# Reading an antibody interface with Cas2

The target is the CRISPR-associated endoribonuclease Cas2 from Bacillales: MRLIVMFDLPVQSSADQRNYRKFKKFLHINGYSMVQYSIYSKIVMNHSALQFQKKKLQVNLPTKGHITSLLVTEKQFANMEQHNRPVRQEEQIDTVERTIEL

The starting binder is an antibody Fv with a heavy and a light chain: VH: QVQLVQSGAEVKKPGASVKVSCKGSGYNFSYWFIHWVRQAPGQRLEWIGEILPLFNVAKYNQKFKGRVTLTVDISASTAYMELSSLRSEDTAVYYCAKSKSIAIYPLDIWGQGTLVTVSS VL: DVVMTQSPLSLPVTPGEPASISCRSSQSLVRSSGYAYLNWYLQKPGQSPQLLIYGASDRASGVPDRFSGSGSGTDFTLKISRVEAEDVGVYYCMQSLHSPYTFGQGTKVEIK

In silico complex, binder last:
Amino acid sequence: MRLIVMFDLPVQSSADQRNYRKFKKFLHINGYSMVQYSIYSKIVMNHSALQFQKKKLQVNLPTKGHITSLLVTEKQFANMEQHNRPVRQEEQIDTVERTIEL
Amino acid sequence: QVQLVQSGAEVKKPGASVKVSCKGSGYNFSYWFIHWVRQAPGQRLEWIGEILPLFNVAKYNQKFKGRVTLTVDISASTAYMELSSLRSEDTAVYYCAKSKSIAIYPLDIWGQGTLVTVSS
Amino acid sequence: DVVMTQSPLSLPVTPGEPASISCRSSQSLVRSSGYAYLNWYLQKPGQSPQLLIYGASDRASGVPDRFSGSGSGTDFTLKISRVEAEDVGVYYCMQSLHSPYTFGQGTKVEIK
């Protein structure tokens, strides 16, 4: 499973830019890798690891902006890397739990 | 300019399926959620579901679970909604819409709508 | 499902006069950040819905400043300071916090 963290953070002021860099650094230090601009992923091996990461995100949220997360399968993540092929119904999970929202 | 263009009106018999397309242009199609919303005659708007093309991850209104499938073709910048086992109460205008932000869900760009008529 | 209740359902107005539409949700639409997951849409006759307000109070791009939104928790209001002929149509509130996302019944605004 992969925990996907997606965010929309302000970057206008110097304080905003520091908060942006601080949150990105937090993600890097905690083993997240960038997928695309403002989208990061981390492999989570089990339910306990997932709950630990959710808690760690909650206490490290920036003071401004919006952050959400998705839990995706390795198959869904691999399909992202193959986005030029037709996607079939059997390759799709019909339930997605969002873990953190501001 | 960002726009969503939907396929044309459909007339179907009860028990059939319909597949409505929604082509996005003027933005990074894979990055933004696409939502599907319908409006039956004289009724309020009703949310069907959402899909994030980048991960092919969908969430459905449970009212439609088992009858609705949301899919994407990223190379064609097109989202699809397929509704099966059609009934007369499925007669509605079906809209696709794009979220304004990756993290919150105001729907800022809407397709023109697709009328689906289910009649015997 | 979160029930969204609008009042009034029909609102005849004289051009140049103010209008006010209420929206109430059966559950809170605010998370710890203070952001309200409440949006307002206008559906003009024969058209797709268009976003007016998001986050309860933020105007969407290109929306005139005569439109304003307010409220928090479960009670929200859309105000039009001076109604113009182009403002006719059906106004919907929508909550986007609790799946399935739900809309109000609509408020039909028309020139009397």

The site spans several Cas2 strands and neighboring helices and loops. Target I4, I39, V72, F77 and M80 form a hydrophobic patch under the heavy chain's CDR-H2 loop. CDR-H3 meets target M6, D8 and H66, while the light chain's CDR-L1 reaches H66 and the target's last residue, L102.

All structures and effects on binding here are inferred by computation, and none is measured. Numbering is sequential along each chain. Each design modifies the best one so far, called the incumbent.

## CDR-H2 and its surroundings

What happens with heavy S30R and N56H together? The pair is computed to be neutral, so the starting design remains the incumbent. In CDR-H1, S30 has no lasting contact, and arginine only grazes target H83 and N84. In CDR-H2, histidine brushes target Q76 much as asparagine does. Elsewhere, heavy I102 gains contact with target I39 as heavy F55 loses it, and heavy Y31 drops its hydrogen bond to the target Y37 backbone.

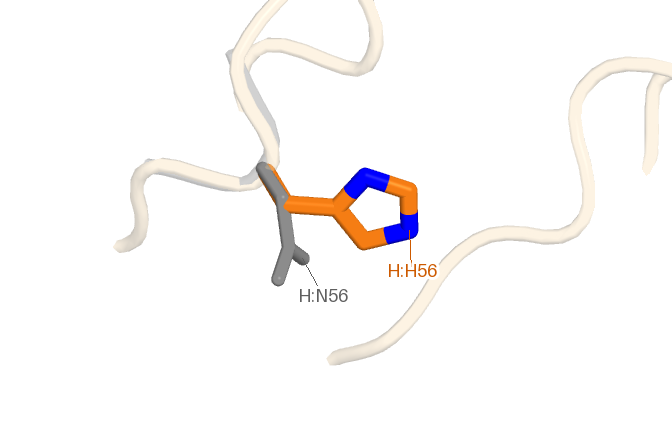
Heavy N56H is shown with the old side chain gray and the new one orange; target residues, blue in other close-ups, are too distant to draw. Each close-up shows one of several predicted models, with close polar atoms joined by dashes; the description keeps to bonds found in a majority of the models.

How do heavy F55N and N56Q fare in CDR-H2? This design is computed to be strongly unfavorable, with no reliable bound arrangement. The incumbent's F55 lies against target I4, I39, V72, F77 and M80, a surface that a small polar amide would cover poorly. Losing the ring is the likelier cause, since heavy N56 hardly engages Cas2, but the substitutions are not tested separately.

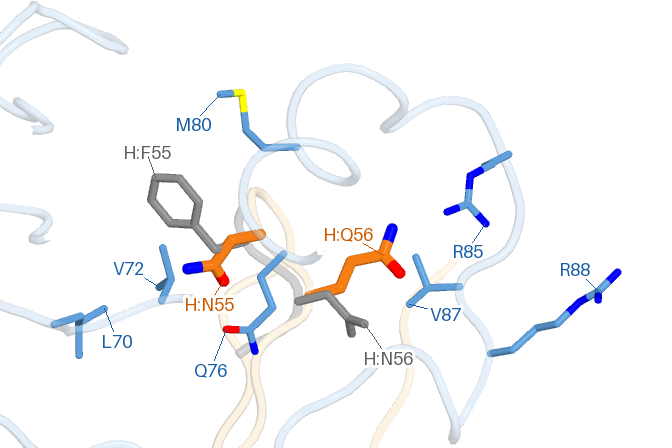
Heavy F55N and N56Q are overlaid on the earlier pose near target L70, V72, Q76 and M80.

What does heavy V57Y do in the same loop? It is computed to be favorable and becomes the incumbent. Valine rests against target V72, whereas tyrosine rests against L70, another strand residue. Heavy I102 also picks up target I39. The broad ring may cover this hydrophobic edge better than the short valine can.

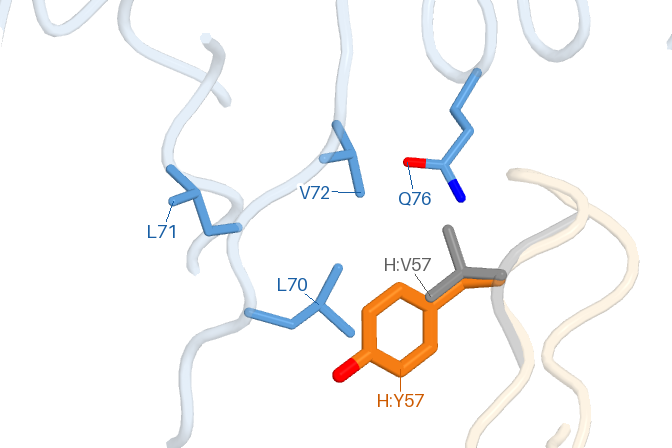
Heavy V57Y appears beside target L70, L71, V72 and Q76.

And if that position changes again, through heavy Y57L? The result is computed to be strongly unfavorable, and tyrosine stays. Where Y57 contacts target L70, the leucine design cannot be placed with confidence. Hydrophobicity alone seems insufficient, although the contacts do not explain why valine supports a pose and leucine does not.

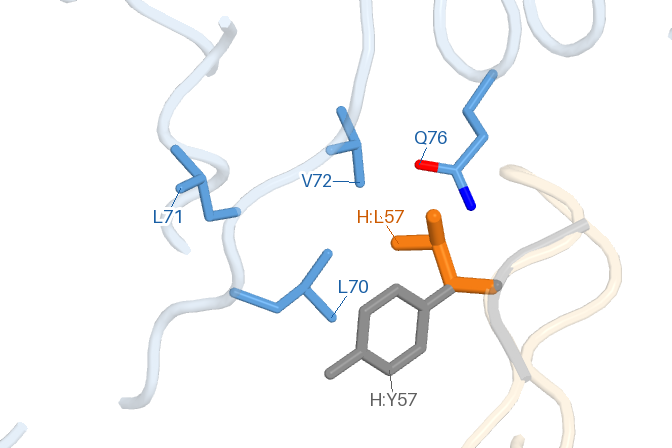
Heavy Y57L is overlaid on the earlier pose near target L70, V72 and Q76.

## The heavy loops across the strands

What comes of heavy S101V and I102Y in CDR-H3? Together they are computed to be highly unfavorable, leaving no dependable pose. In the incumbent, S101 hydrogen-bonds to target D8, and I102 sits against target M6 and I39. Valine lacks a hydroxyl to offer the carboxylate, and tyrosine may be too large for the isoleucine's space. Either could be responsible.

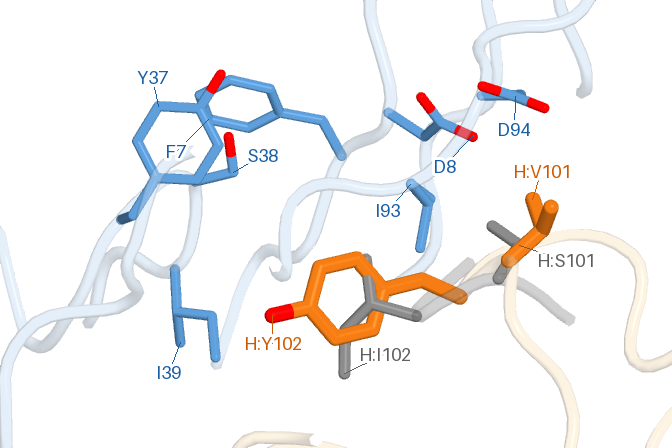
Heavy S101V and I102Y are overlaid on the earlier pose near target F7, D8, Y37 and I39.

What if heavy Y57F removes the hydroxyl from the CDR-H2 tyrosine? The substitution is computed to be neutral, and the incumbent keeps Y57. Phenylalanine preserves the contact with target L70, while light Y35 gains one with target V96. This suggests that the ring supplies most of tyrosine's benefit at this stage.

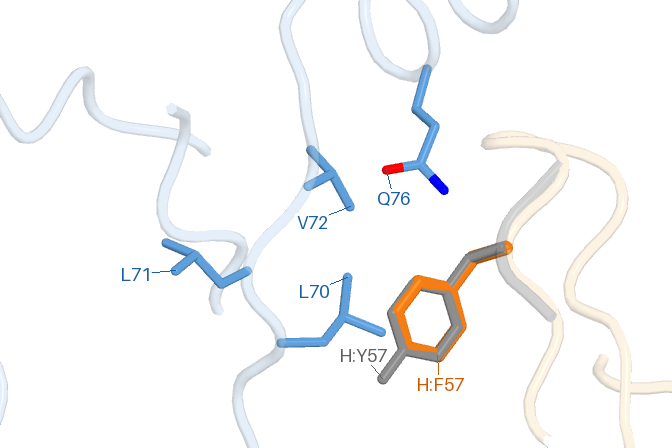
Heavy Y57F is shown with target L70, L71, V72 and Q76.

How does CDR-H2 respond to heavy L54R with Y57V? The combination is computed to be strongly unfavorable, and its placement on Cas2 is uncertain. The incumbent's L54 touches target M80 and N84, and its Y57 touches target L70. Returning to valine gives up an earlier gain, but the starting design docks with that valine. Arginine therefore probably causes the further damage, perhaps by bringing a charge against the hydrophobic patch.

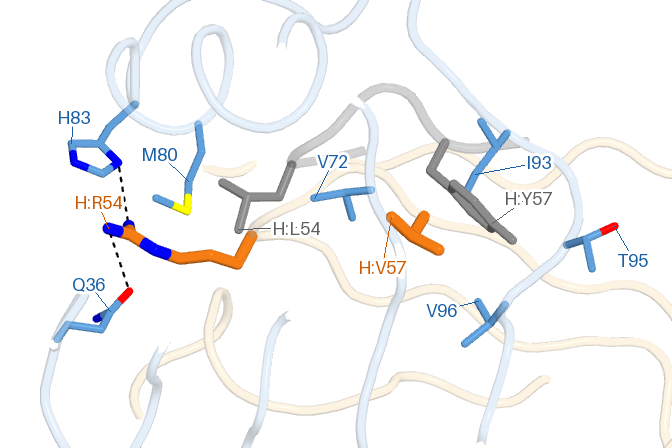
Heavy L54R and Y57V are shown with target residues including Q36, V72, M80 and H83.

## The light chain and CDR-H3

What is the effect of light G55I in CDR-L2? It is computed to make little difference and is not kept. Glycine has no stable partner, while isoleucine reaches target H66. Heavy L54 and T69 also gain contact with target Q36 and Q89, respectively, and heavy Y60 hydrogen-bonds to target Q92. Added contacts evidently need not improve predicted binding.

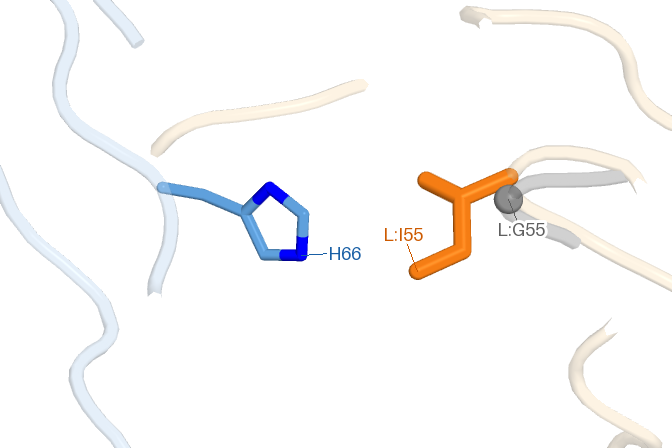
Light G55I appears next to target H66.

Where does pairing heavy P106I with light Y35N lead? This design is computed to be favorable, and both substitutions pass into the incumbent. In CDR-L1, asparagine retains tyrosine's contact with target H66 and adds hydrogen bonds to the backbones of target G65 and L102, a job that suits its compact amide.

Neither proline nor isoleucine at heavy 106 holds a target contact, yet nearby in CDR-H3, the A103 backbone now hydrogen-bonds to target R98, and heavy Y105 leans on that arginine. Removing proline may let the loop adjust, but neither substitution can be credited alone.

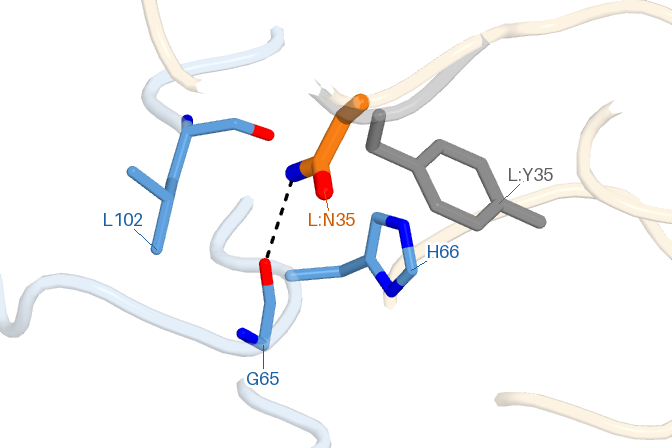
Light Y35N is shown with target G65, H66 and L102.

What about heavy A103W, in the middle of CDR-H3? It is computed to be strongly unfavorable, yielding no trustworthy complex. Alanine nestles against target F7 and H66 while its backbone hydrogen-bonds to target T68 and R98. Such a close approach probably leaves no room for tryptophan.

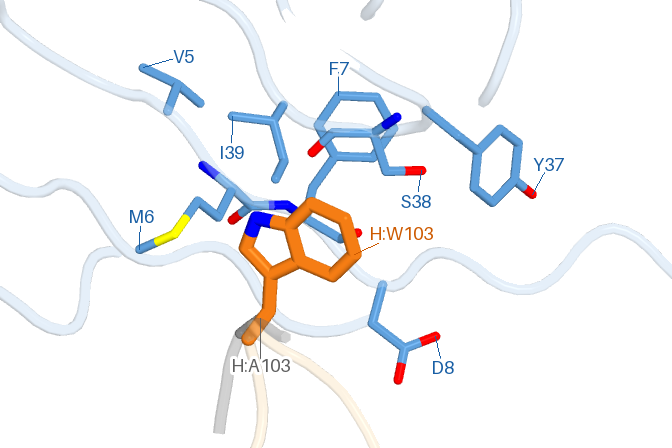
Heavy A103W is overlaid on the earlier pose near target M6, F7, D8 and I39.

How does heavy S101G play out in that loop? It too is computed to be highly unfavorable. Serine's hydrogen bond to target D8 disappears, and glycine makes no lasting contact. Heavy I102 shifts from target I39 to F7 and D8, while heavy A103 loses target F7 and its backbone bond to T68. Heavy F33 gains target L70, which does not compensate. Serine appears to hold the loop in position, a reading that also fits the design containing S101V.

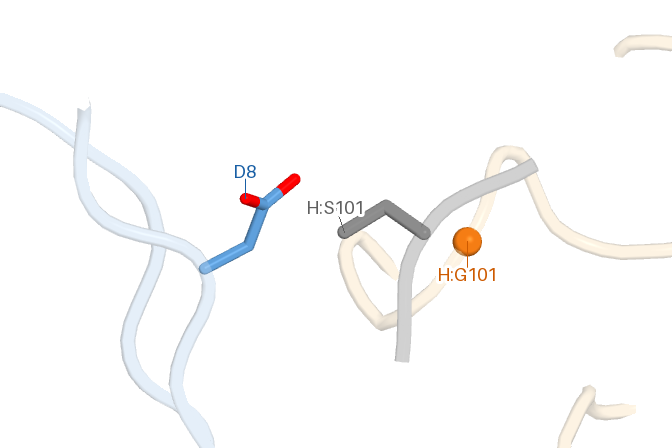
Heavy S101G is shown beside target D8.

## From the strands to the target's tail

What follows from heavy F33N and L54F? The pair is computed to be strongly unfavorable, with no well-defined pose. In the incumbent, F33 of CDR-H1 covers target M6, and L54 of CDR-H2 meets target Q36 and M80. Asparagine gives up nonpolar surface, while phenylalanine may crowd the leucine's site. Their shares of the loss cannot be separated.

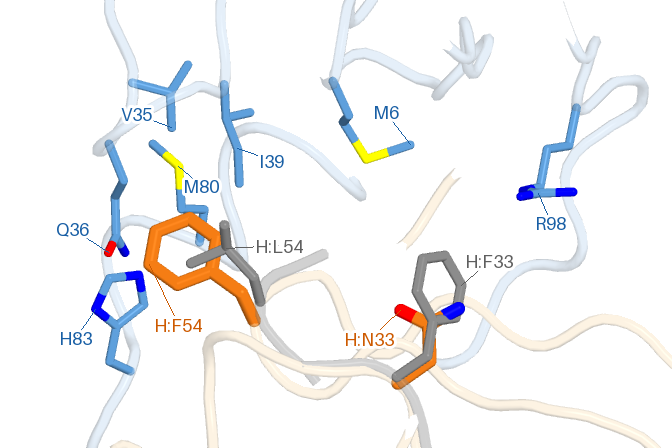
Heavy F33N and L54F are overlaid on the earlier pose near target M6, Q36, M80 and R98.

What does heavy Y105S change in CDR-H3? The substitution is computed to be favorable and joins the incumbent. Tyrosine both lies against target R98 and hydrogen-bonds to it, whereas serine keeps only a hydrogen bond. Meanwhile, heavy F33 comes into contact with R98, and heavy E50 forms a salt bridge with it. The smaller side chain plausibly lets the arginine settle near an aromatic ring and an opposite charge.

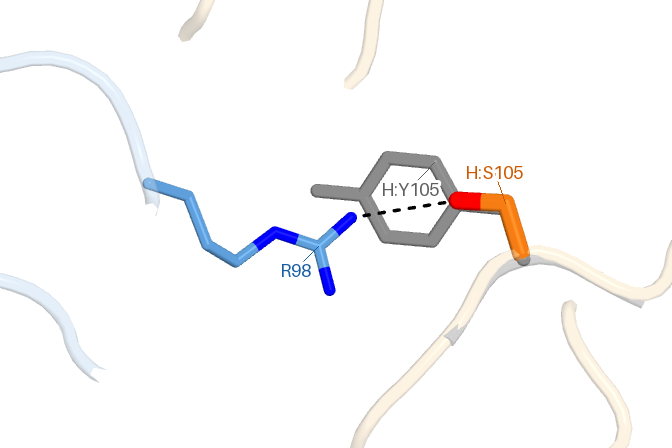
Heavy Y105S is shown with target R98.

How does light R31S fare in CDR-L1? It is computed to be neutral, so arginine stays. R31 hydrogen-bonds to the backbone of target I100, while serine finds no steady partner. Light N35 also loses its bond to the target L102 backbone. These links to the tail appear dispensable here.

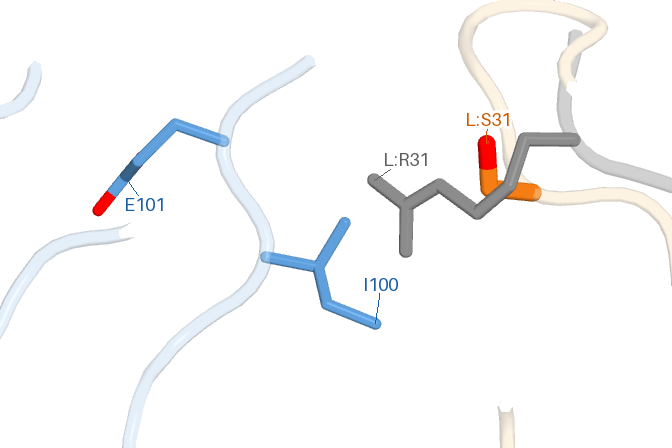
Light R31S appears beside target I100 and E101.

What happens when heavy Y57E accompanies light R31N? The design is computed to be strongly unfavorable and cannot be docked reliably. The incumbent's Y57 contacts target L70 and now hydrogen-bonds to the target R98 backbone, while light R31 bonds to the backbone of target I100. Since light 31 tolerates serine, suspicion falls on the glutamate, which replaces a ring with a charge beside a leucine. An effect of the asparagine is not excluded.

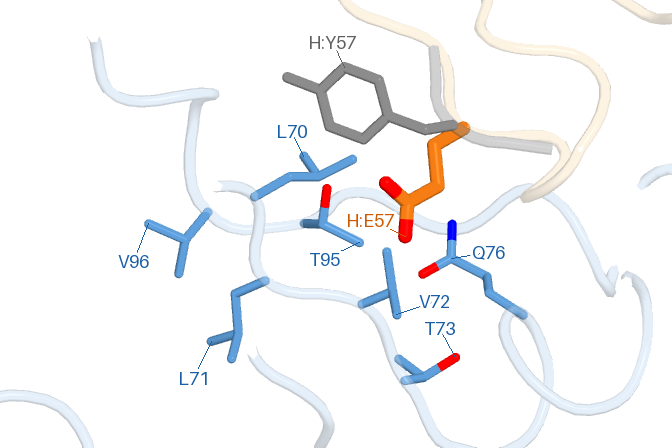
Heavy Y57E is overlaid on the earlier pose near target L70, V72, Q76 and V96.

## The whole interface

The best design carries heavy V57Y, Y105S and P106I with light Y35N, and is computed to be far more favorable than the start.

Its sequence is: VH: QVQLVQSGAEVKKPGASVKVSCKGSGYNFSYWFIHWVRQAPGQRLEWIGEILPLFNYAKYNQKFKGRVTLTVDISASTAYMELSSLRSEDTAVYYCAKSKSIAISILDIWGQGTLVTVSS VL: DVVMTQSPLSLPVTPGEPASISCRSSQSLVRSSGNAYLNWYLQKPGQSPQLLIYGASDRASGVPDRFSGSGSGTDFTLKISRVEAEDVGVYYCMQSLHSPYTFGQGTKVEIK

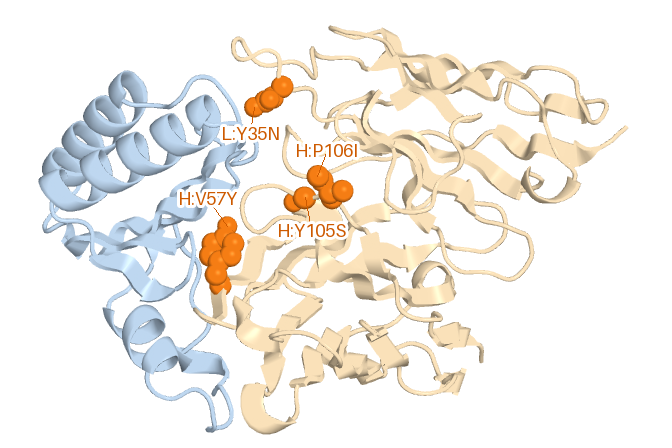
The final complex shows Cas2 in pale blue and the binder in pale orange, with side chains that differ from the start as orange spheres.

On the hydrophobic patch of Cas2, the predictions favor nonpolar CDR-H2 side chains: leucine at heavy 54 against target M80, phenylalanine at heavy 55 across the patch, and tyrosine or phenylalanine at heavy 57 against target L70.

In CDR-H3, they favor small residues at close quarters: serine at heavy 101 for target D8, alanine at heavy 103 where the backbone approaches target T68, and serine at heavy 105 so that heavy E50 and F33 can apparently share target R98. Asparagine at light 35, facing the target backbone, is favored together with isoleucine at heavy 106.

The predictions argue against leucine at heavy 57, glycine at heavy 101 and great bulk at heavy 103. With less certainty, because the evidence comes from paired substitutions, they also discourage charges at heavy 54 and 57 and small polar replacements for the rings of heavy F33 and F55.